Biochemist: What surface of the target does the binder cover?

Structural biologist: The target is a bacterial DUF7716 domain-containing protein, and the binder, a nanobody, covers a patch of strands, loops and helices rich in aromatic and acidic side chains. Structures and outcomes alike are computed, not measured: each binding change reflects how a prediction rates that variant's interface.

Biochemist: Here are the sequences, numbered sequentially rather than by an antibody scheme.

Target: MEEPELRKKYTLPEIIEIAIENKGNFNDVCLYTKNYTTFATVELVCYLDHYPKIKDDDTEVYPGFVVENSLELFFYGQQFEDVIASIENQNKEASIDDYIKALNFYFENDAFIIKNLR

Starting binder: EVQLVESGGGLVQAGGFLRLSCELRGSTTDLRRMAWFRQAPGKEREFVAGMSMGAVYAEFVKGRFTISRDNAKSTVYLQMSSLKPEDTAIYFCARGRGNRVSSPPEGYKYWGRGTQVTVSS

In silico complex, binder last:
């Protein structure tokens, strides 16, 4: 089984490898981190849990584990998968560092990185 | 390139209503990470409301304003009601650097030019 586990401690490279192997498994989860960040690094620790629920007044309720551990929303699962797929489709030989650059590019530029082929 | 275009500001009597619009132009149609700030003369720019999966409001709003979105039009709205003279300010649309909607302006990369709201007594 290559399904990602909820509420388990991962490094970002581990999450990236799971996403590469199990395309589409992130549609109903989000990536959470201990501290707010817009910067992906190889050392970043992530947890997976559900999307927040929307109350009748349109405000958010985060999962209990996220609240209890003071975790911060990093990526929606669909955003994360879209970035991973974009790089994978452009370069089947992309390294973990290439995926991390792509995640950072996404936030910085509101766009997917375009890799030139050699 | 991301551009934010505000509209809908104007002069209104106290107790009145206005709806501000912010059109997101660029390569993305994701309206999460959007927020409204305001700046009154001589004051710092302050958070009003934000759009993530759901809505986030500053305490001073107290249910008087509602943030919403129309994905088909790539537009975020701020519906303002029960307006007070203290609400007089330039209102800015902003797009965040990350998915968490936050109150500090430093968390936002893109800003509109602003739209003036004037509430007369």
């Amino acid at each position: 089984m290559e399904e990602p586990e909820l509420r388990k401690k991962y490094t970002l490279p581990e999450i990236i490898e799971i996403a590469i192997e199990n395309k589409g498994n992130f549609n109903d989860v989000c990536l959470y981190t201990k501290n707010y960040t817009t910067f992906a690094t190889v050392e970043l620790v992530c947890y997976l849990d559900h999307y927040p629920k929307i109350k009748d007044d349109d405000t958010e309720v985060y999962p209990g584990f996220v609240v209890e551990n003071s975790l911060e929303l990093f990526f929606y699962g669909q955003q994360f998968e879209d970035v991973i797929a974009s790089i994978e489709n452009q370069n089947k030989e992309a390294s973990i560092d290439d995926y991390i650059k792509a995640l950072n590019f996404y936030f910085e530029n509101d766009a997917f990185i375009i890799k030139n082929l050699r | 390139e991301v551009q934010l275009v505000e509209s809908g500001g104007g002069l209104v009597q106290a107790g009145g209503f206005l709806r501000l619009s912010c059109e997101l132009r660029g390569s993305t149609t994701d309206l999460r990470r959007m927020a409204w700030f305001r700046q009154a003369p001589g004051k710092e720019r302050e958070f009003v409301a934000g759009m993530s999966m759901g809505a986030v409001y500053a305490e001073f709003v107290k249910g008087r304003f509602t943030i919403s979105r129309d994905n088909a039009k790539s537009t975020v709205y701020l519906q303002m009601s029960s307006l007070k003279p203290e609400d007089t300010a330039i209102y800015f649309c902003a797009r965040g650097r990350g998915n968490r909607v936050s109150s500090p302006p430093e968390g936002y990369k893109y800003w509109g030019r602003g739209t003036q709201v004037t509430v007369s007594s």

In the first trial, are A55H and R100Y together deleterious to binding?

Structural biologist: Yes, severely, in the prediction. The binder's Ala55, in CDR2, pairs its backbone with the target's Asp58, while Arg100, in CDR3, lies against the target's Tyr36 and forms a salt bridge with Glu72. The variant has no reliable pose. Tyrosine cannot make that bridge, but either change could be responsible.

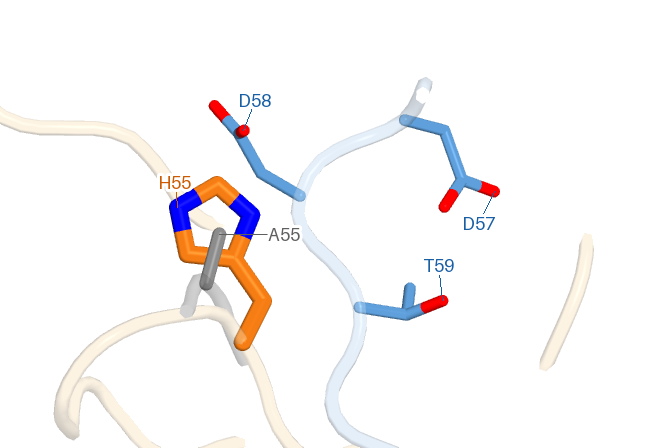
A55H near the target's Asp57, Asp58 and Thr59, with the old side chain gray, the new one orange and target residues blue. These views use one predicted model apiece and draw its polar contacts as dashes; the text goes by what most predictions agree on, which may be fewer bonds.

Biochemist: Would R95K leave the binder binding any differently from the starting design?

Structural biologist: Yes, it is predicted to bind far more weakly. Arg95, in CDR3, packs and forms a salt bridge with the target's Asp110; with lysine, no convincing complex emerges. The charge is retained, so arginine's reach and flat, hydrogen-bonding tip probably matter.

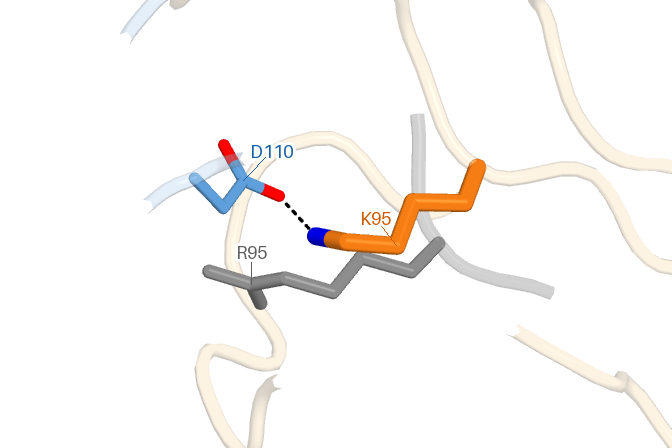
R95K beside the target's Asp110.

Biochemist: Does R32Y with G107E favour binding or disfavour it?

Structural biologist: The pair is predicted to favour it, and becomes the best design so far. In CDR1, Tyr32 rests on the target's Tyr76, as arginine did. In CDR3, Glu107 reaches the target's Tyr36, where glycine had no steady contact. The binder's Ser52 loses its hydrogen bond to the target's Glu60, but CDR1 gains contacts: Thr29 with the target's Tyr106 and Asp110, and Asp30 with Gln79. Better seating of that loop may explain the gain, though neither change can be credited alone.

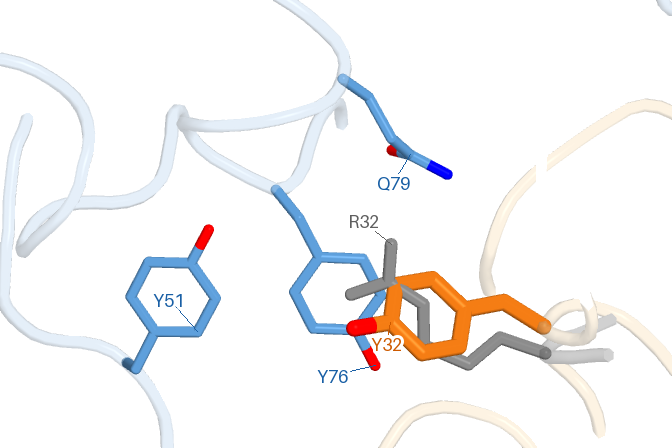
R32Y among the target's Tyr51, Tyr76 and Gln79.

Biochemist: Is S52I with A55H deleterious?

Structural biologist: Yes, the predicted loss is large. Ser52, in CDR2, now packs and hydrogen-bonds with the target's Tyr76, and Ala55 lies against Asp58. The variant cannot be placed with confidence. Isoleucine lacks the hydroxyl and histidine may crowd the strand, but their effects are inseparable here.

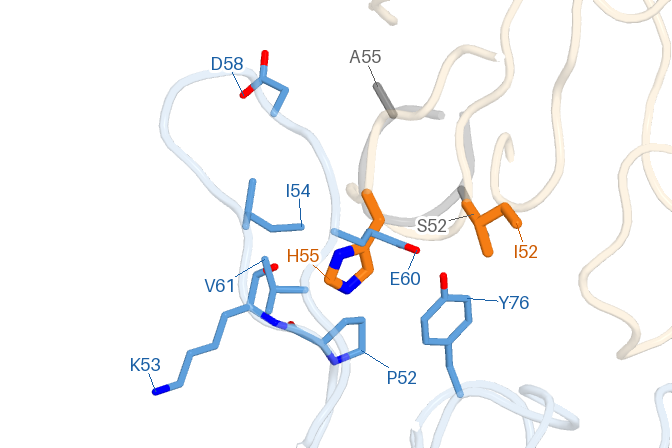
S52I and A55H laid onto the earlier pose, near the target's Asp58, Glu60 and Tyr76.

Biochemist: Would D30S bind any differently from the best design so far?

Structural biologist: Yes, much more weakly, by the prediction. Asp30 hydrogen-bonds to the target's Gln79 and Tyr106, whereas serine, perhaps too short, holds neither. The binder's Ser52 regains the target's Glu60, but its Tyr57 leaves the target's Thr59.

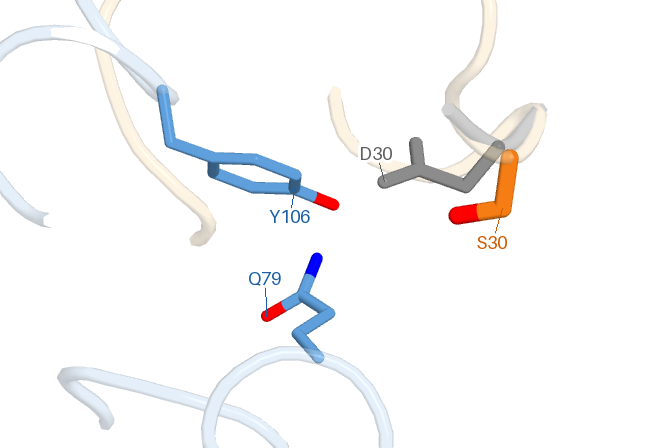
D30S with the target's Gln79 and Tyr106.

Biochemist: Does S52E favour binding or disfavour it?

Structural biologist: The prediction strongly disfavours it. Glutamate trades serine's contacts with the target's Tyr76 for a hydrogen bond to Tyr62, and presses against Glu60. Repulsion between those two carboxylates is a likely cost.

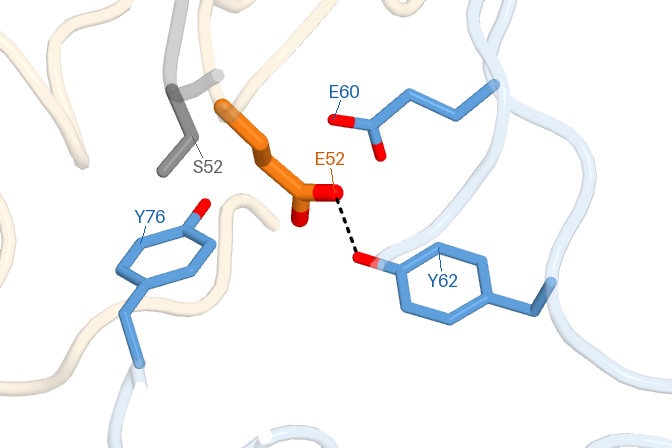
S52E with the target's Glu60, Tyr62 and Tyr76.

Biochemist: Is S52T deleterious?

Structural biologist: No, it is predicted to be about neutral, and serine stays. Threonine hydrogen-bonds to the target's Glu60 instead of Tyr76, while the binder's Ala55 and Tyr57 lose their packing on the target's Asp58 and Thr59. A small hydroxyl side chain seems to suit this spot with either partner.

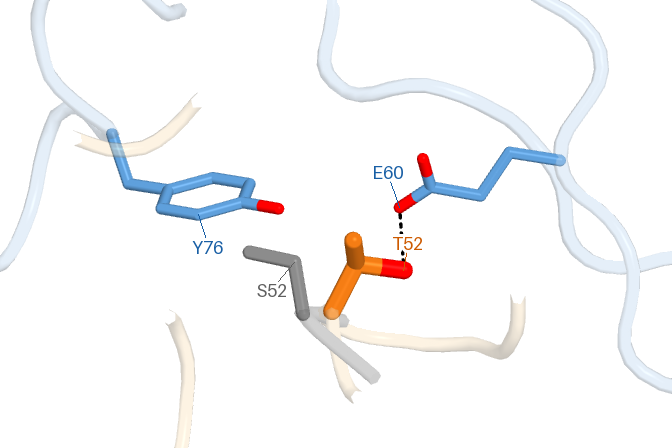
S52T with the target's Glu60 and Tyr76.

Biochemist: Would D30G make any difference?

Structural biologist: Yes, expected binding is far weaker, and the pose becomes uncertain. Glycine has no side chain to reach the target's Gln79 and Tyr106, and may also loosen CDR1. As with serine, losing the carboxylate appears costly.

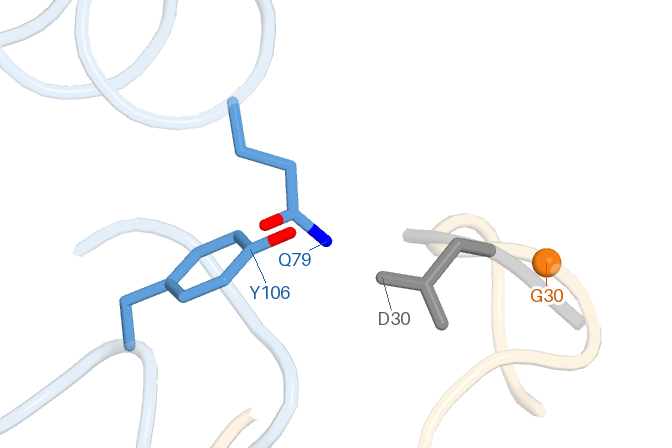
D30G with the target's Gln79 and Tyr106.

Biochemist: Does R95Y help binding or hinder it?

Structural biologist: It greatly hinders predicted binding, leaving no dependable pose. A neutral ring cannot replace the salt bridge to the target's Asp110. Taken with lysine, this suggests that both charge and shape count.

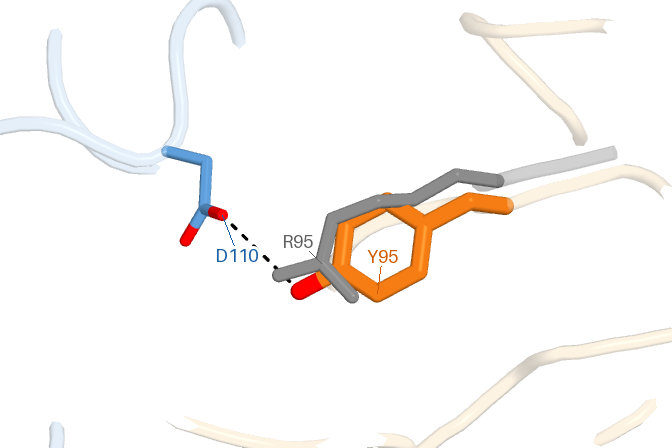
R95Y beside the target's Asp110.

Biochemist: Is Y110E, in the binder's CDR3, deleterious?

Structural biologist: Yes, heavily so in the model. The binder's Tyr110 only grazes the target's Glu108, Asn109 and Asp110, yet with glutamate there is no settled complex. Such faint contacts don't explain that. The new charge may repel those acids, or the ring may support its own loop.

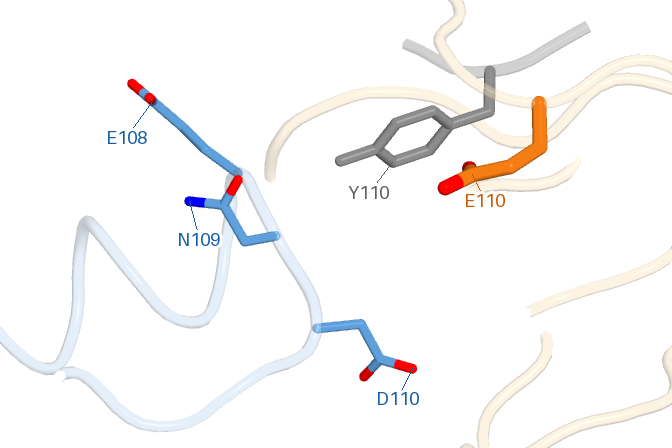
Y110E near the target's Glu108, Asn109 and Asp110.

Biochemist: Would Y32I with R95W alter binding?

Structural biologist: Yes, it is predicted to be far weaker, with no trustworthy pose. The pair removes the ring lying on the target's Tyr76 and the salt bridge to Asp110. Losing Arg95 is damaging enough in other trials, so this says little about Ile32.

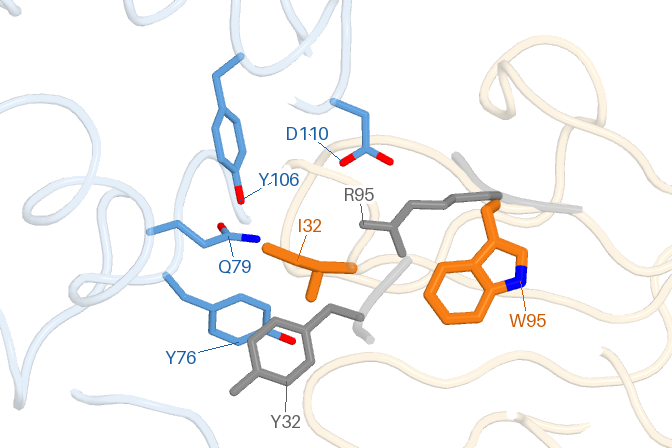
Y32I and R95W laid onto the earlier pose, near the target's Tyr76, Gln79, Tyr106 and Asp110.

Biochemist: Does N99L favour binding or disfavour it?

Structural biologist: It sharply disfavours computed binding. Asn99, in CDR3, nestles against the target's Leu73 and Tyr76 while hydrogen-bonding to the Phe74 backbone and to Gln79. The leucine variant finds no clear placement. Although similar in size, leucine makes neither bond, so this hydrophobic-looking site probably needs a polar tip.

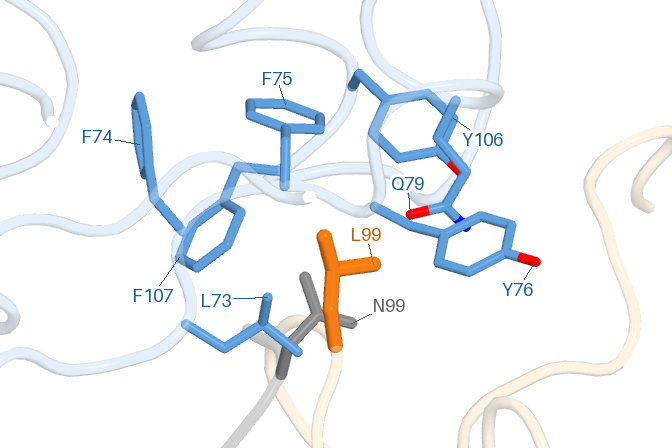
N99L among the target's Leu73, Phe74, Tyr76 and Gln79.

Biochemist: Is D30N with Y57I deleterious?

Structural biologist: Yes, predicted binding drops steeply, and the pose is unreliable. Asp30 bonds to the target's Gln79 and Tyr106, and Tyr57, in CDR2, leans on Thr59. Asparagine may accept those hydrogen bonds less well, but losing the ring could matter too.

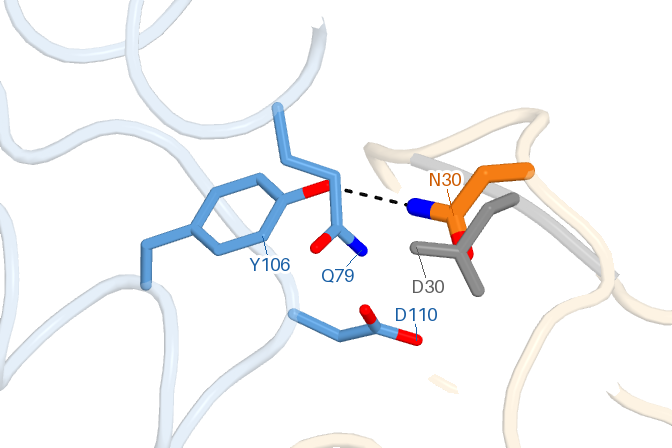
D30N near the target's Gln79, Tyr106 and Asp110.

Biochemist: Would T29R with R100V bind any differently?

Structural biologist: Yes, far more weakly in the model. Thr29 fits against the target's Tyr106, Ala111 and Phe112 and hydrogen-bonds to Asp110; arginine, possibly too long, makes no lasting contact. Val100 touches the target's Glu72 but loses the salt bridge and the packing on Tyr36. New contacts with the target's Glu60 and Glu108 don't compensate, and either change may be to blame.

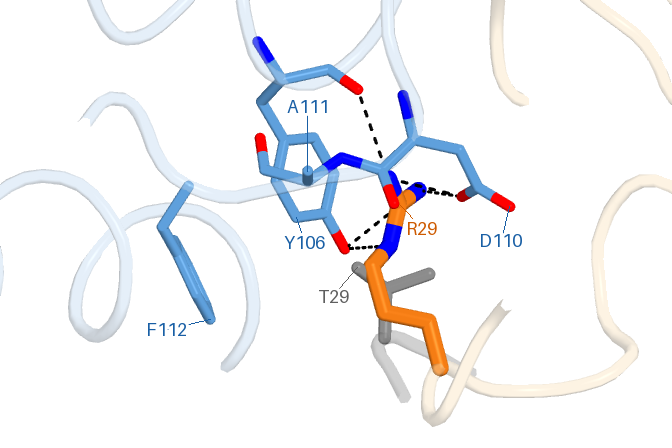
T29R with the target's Tyr106, Asp110, Ala111 and Phe112.

Biochemist: Does M53F favour binding or disfavour it?

Structural biologist: It favours predicted binding, and joins R32Y and G107E in the best design so far. Met53, in CDR2, packs on the target's Tyr51, Ile54 and Tyr76. Phenylalanine keeps these and adds Pro52, so a broad ring plausibly fills this hydrophobic hollow better. Its backbone still bonds to Tyr76, though no longer to Glu60. Elsewhere, the binder's Ser52 regains the target's Glu60 and Asn99 packs on the target's Phe107, while Arg97 loses a salt bridge to the target's Glu108.

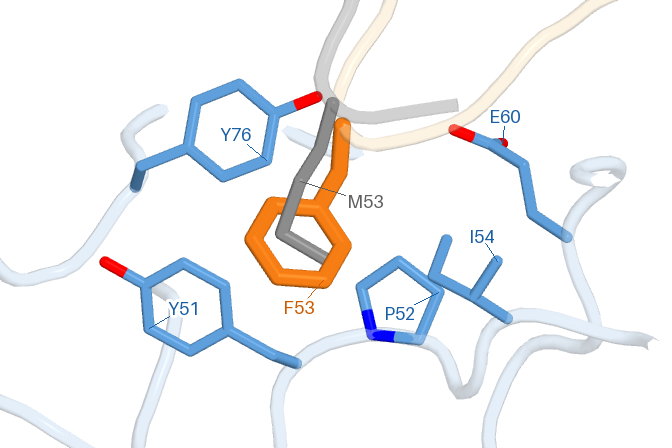
M53F among the target's Tyr51, Pro52, Ile54, Glu60 and Tyr76.

Biochemist: Is S52H with R97F deleterious?

Structural biologist: Yes, the computed penalty is large. Serine's hydrogen bonds to the target's Glu60 and Tyr76 give way to glancing contacts. Position 97, in CDR3, only brushes the target before and after. The binder's Phe53 also leaves the target's Ile54, Asp30 swaps Gln79 for Tyr76, and Ser27 loses a bond to Asp110. Histidine's bulk may shift the loops, though its effect isn't isolated.

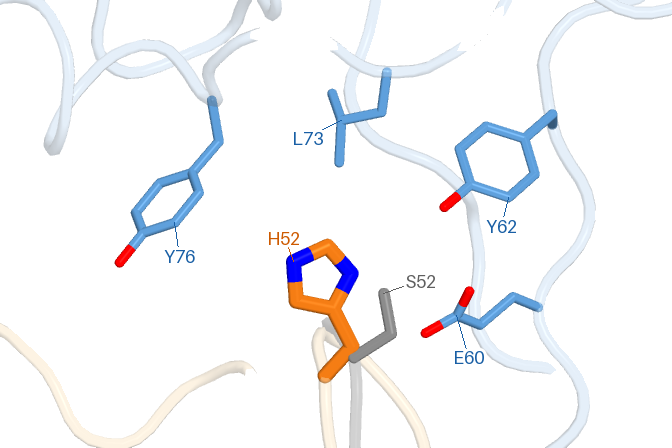
S52H with the target's Glu60, Tyr62, Leu73 and Tyr76.

Biochemist: Would S27R with R100L change binding?

Structural biologist: Yes, it is expected to be much weaker, with no credible pose. Ser27, in CDR1, hydrogen-bonds to both the backbone and side chain of the target's Asp110, a close fit that arginine may not manage. Leucine also cannot keep Arg100's salt bridge to Glu72, so the cause is ambiguous.

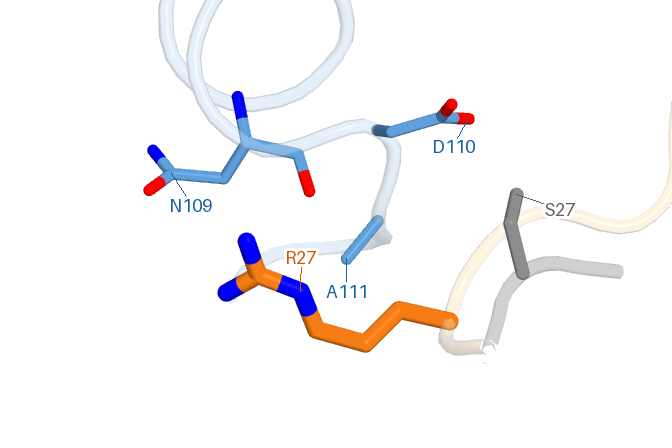
S27R laid onto the earlier pose, near the target's Asn109, Asp110 and Ala111.

Biochemist: Which design is best overall?

Structural biologist: The one carrying R32Y, M53F and G107E. Its predicted interface is confident and far better than the starting one.

Final binder: EVQLVESGGGLVQAGGFLRLSCELRGSTTDLYRMAWFRQAPGKEREFVAGMSFGAVYAEFVKGRFTISRDNAKSTVYLQMSSLKPEDTAIYFCARGRGNRVSSPPEEYKYWGRGTQVTVSS

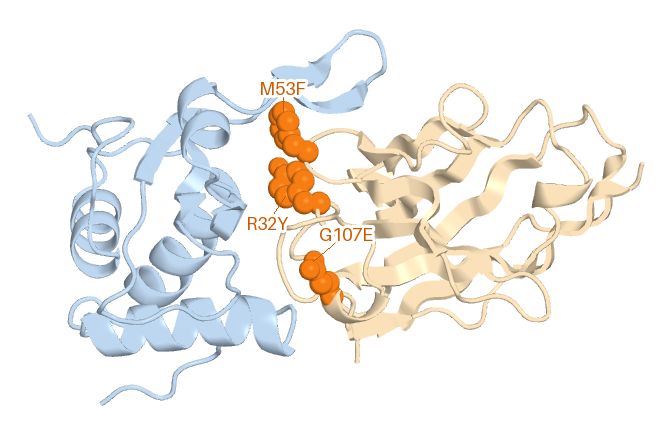
The whole final complex, with the target pale blue, the binder pale orange and side chains that differ from the start as orange spheres.

Biochemist: So what does this target want from a binder?

Structural biologist: The predictions favour a polar network around the target's Asp110, supplied by the binder's Ser27, Thr29, Arg33 and Arg95, with arginine specifically at 95. They favour aspartate at 30 for the target's Gln79 and Tyr106, and asparagine at 99 for the Phe74 backbone and Gln79. Around the target's Tyr76 they favour rings: phenylalanine at 53, and tyrosine at 32, though that is only seen to help alongside the binder's Glu107. Position 52 suits a small hydroxyl, serine or threonine.

The binder's Arg100 and Lys109 form salt bridges with the target's Glu72 and Glu108 and look worth keeping, although Arg100 is never changed alone and Lys109 is untested. The predictions argue against glutamate at binder positions 52 and 110, next to the target's acids, against shortening Asp30, and against trading a hydrogen-bonding side chain for a hydrophobic one merely because the size matches.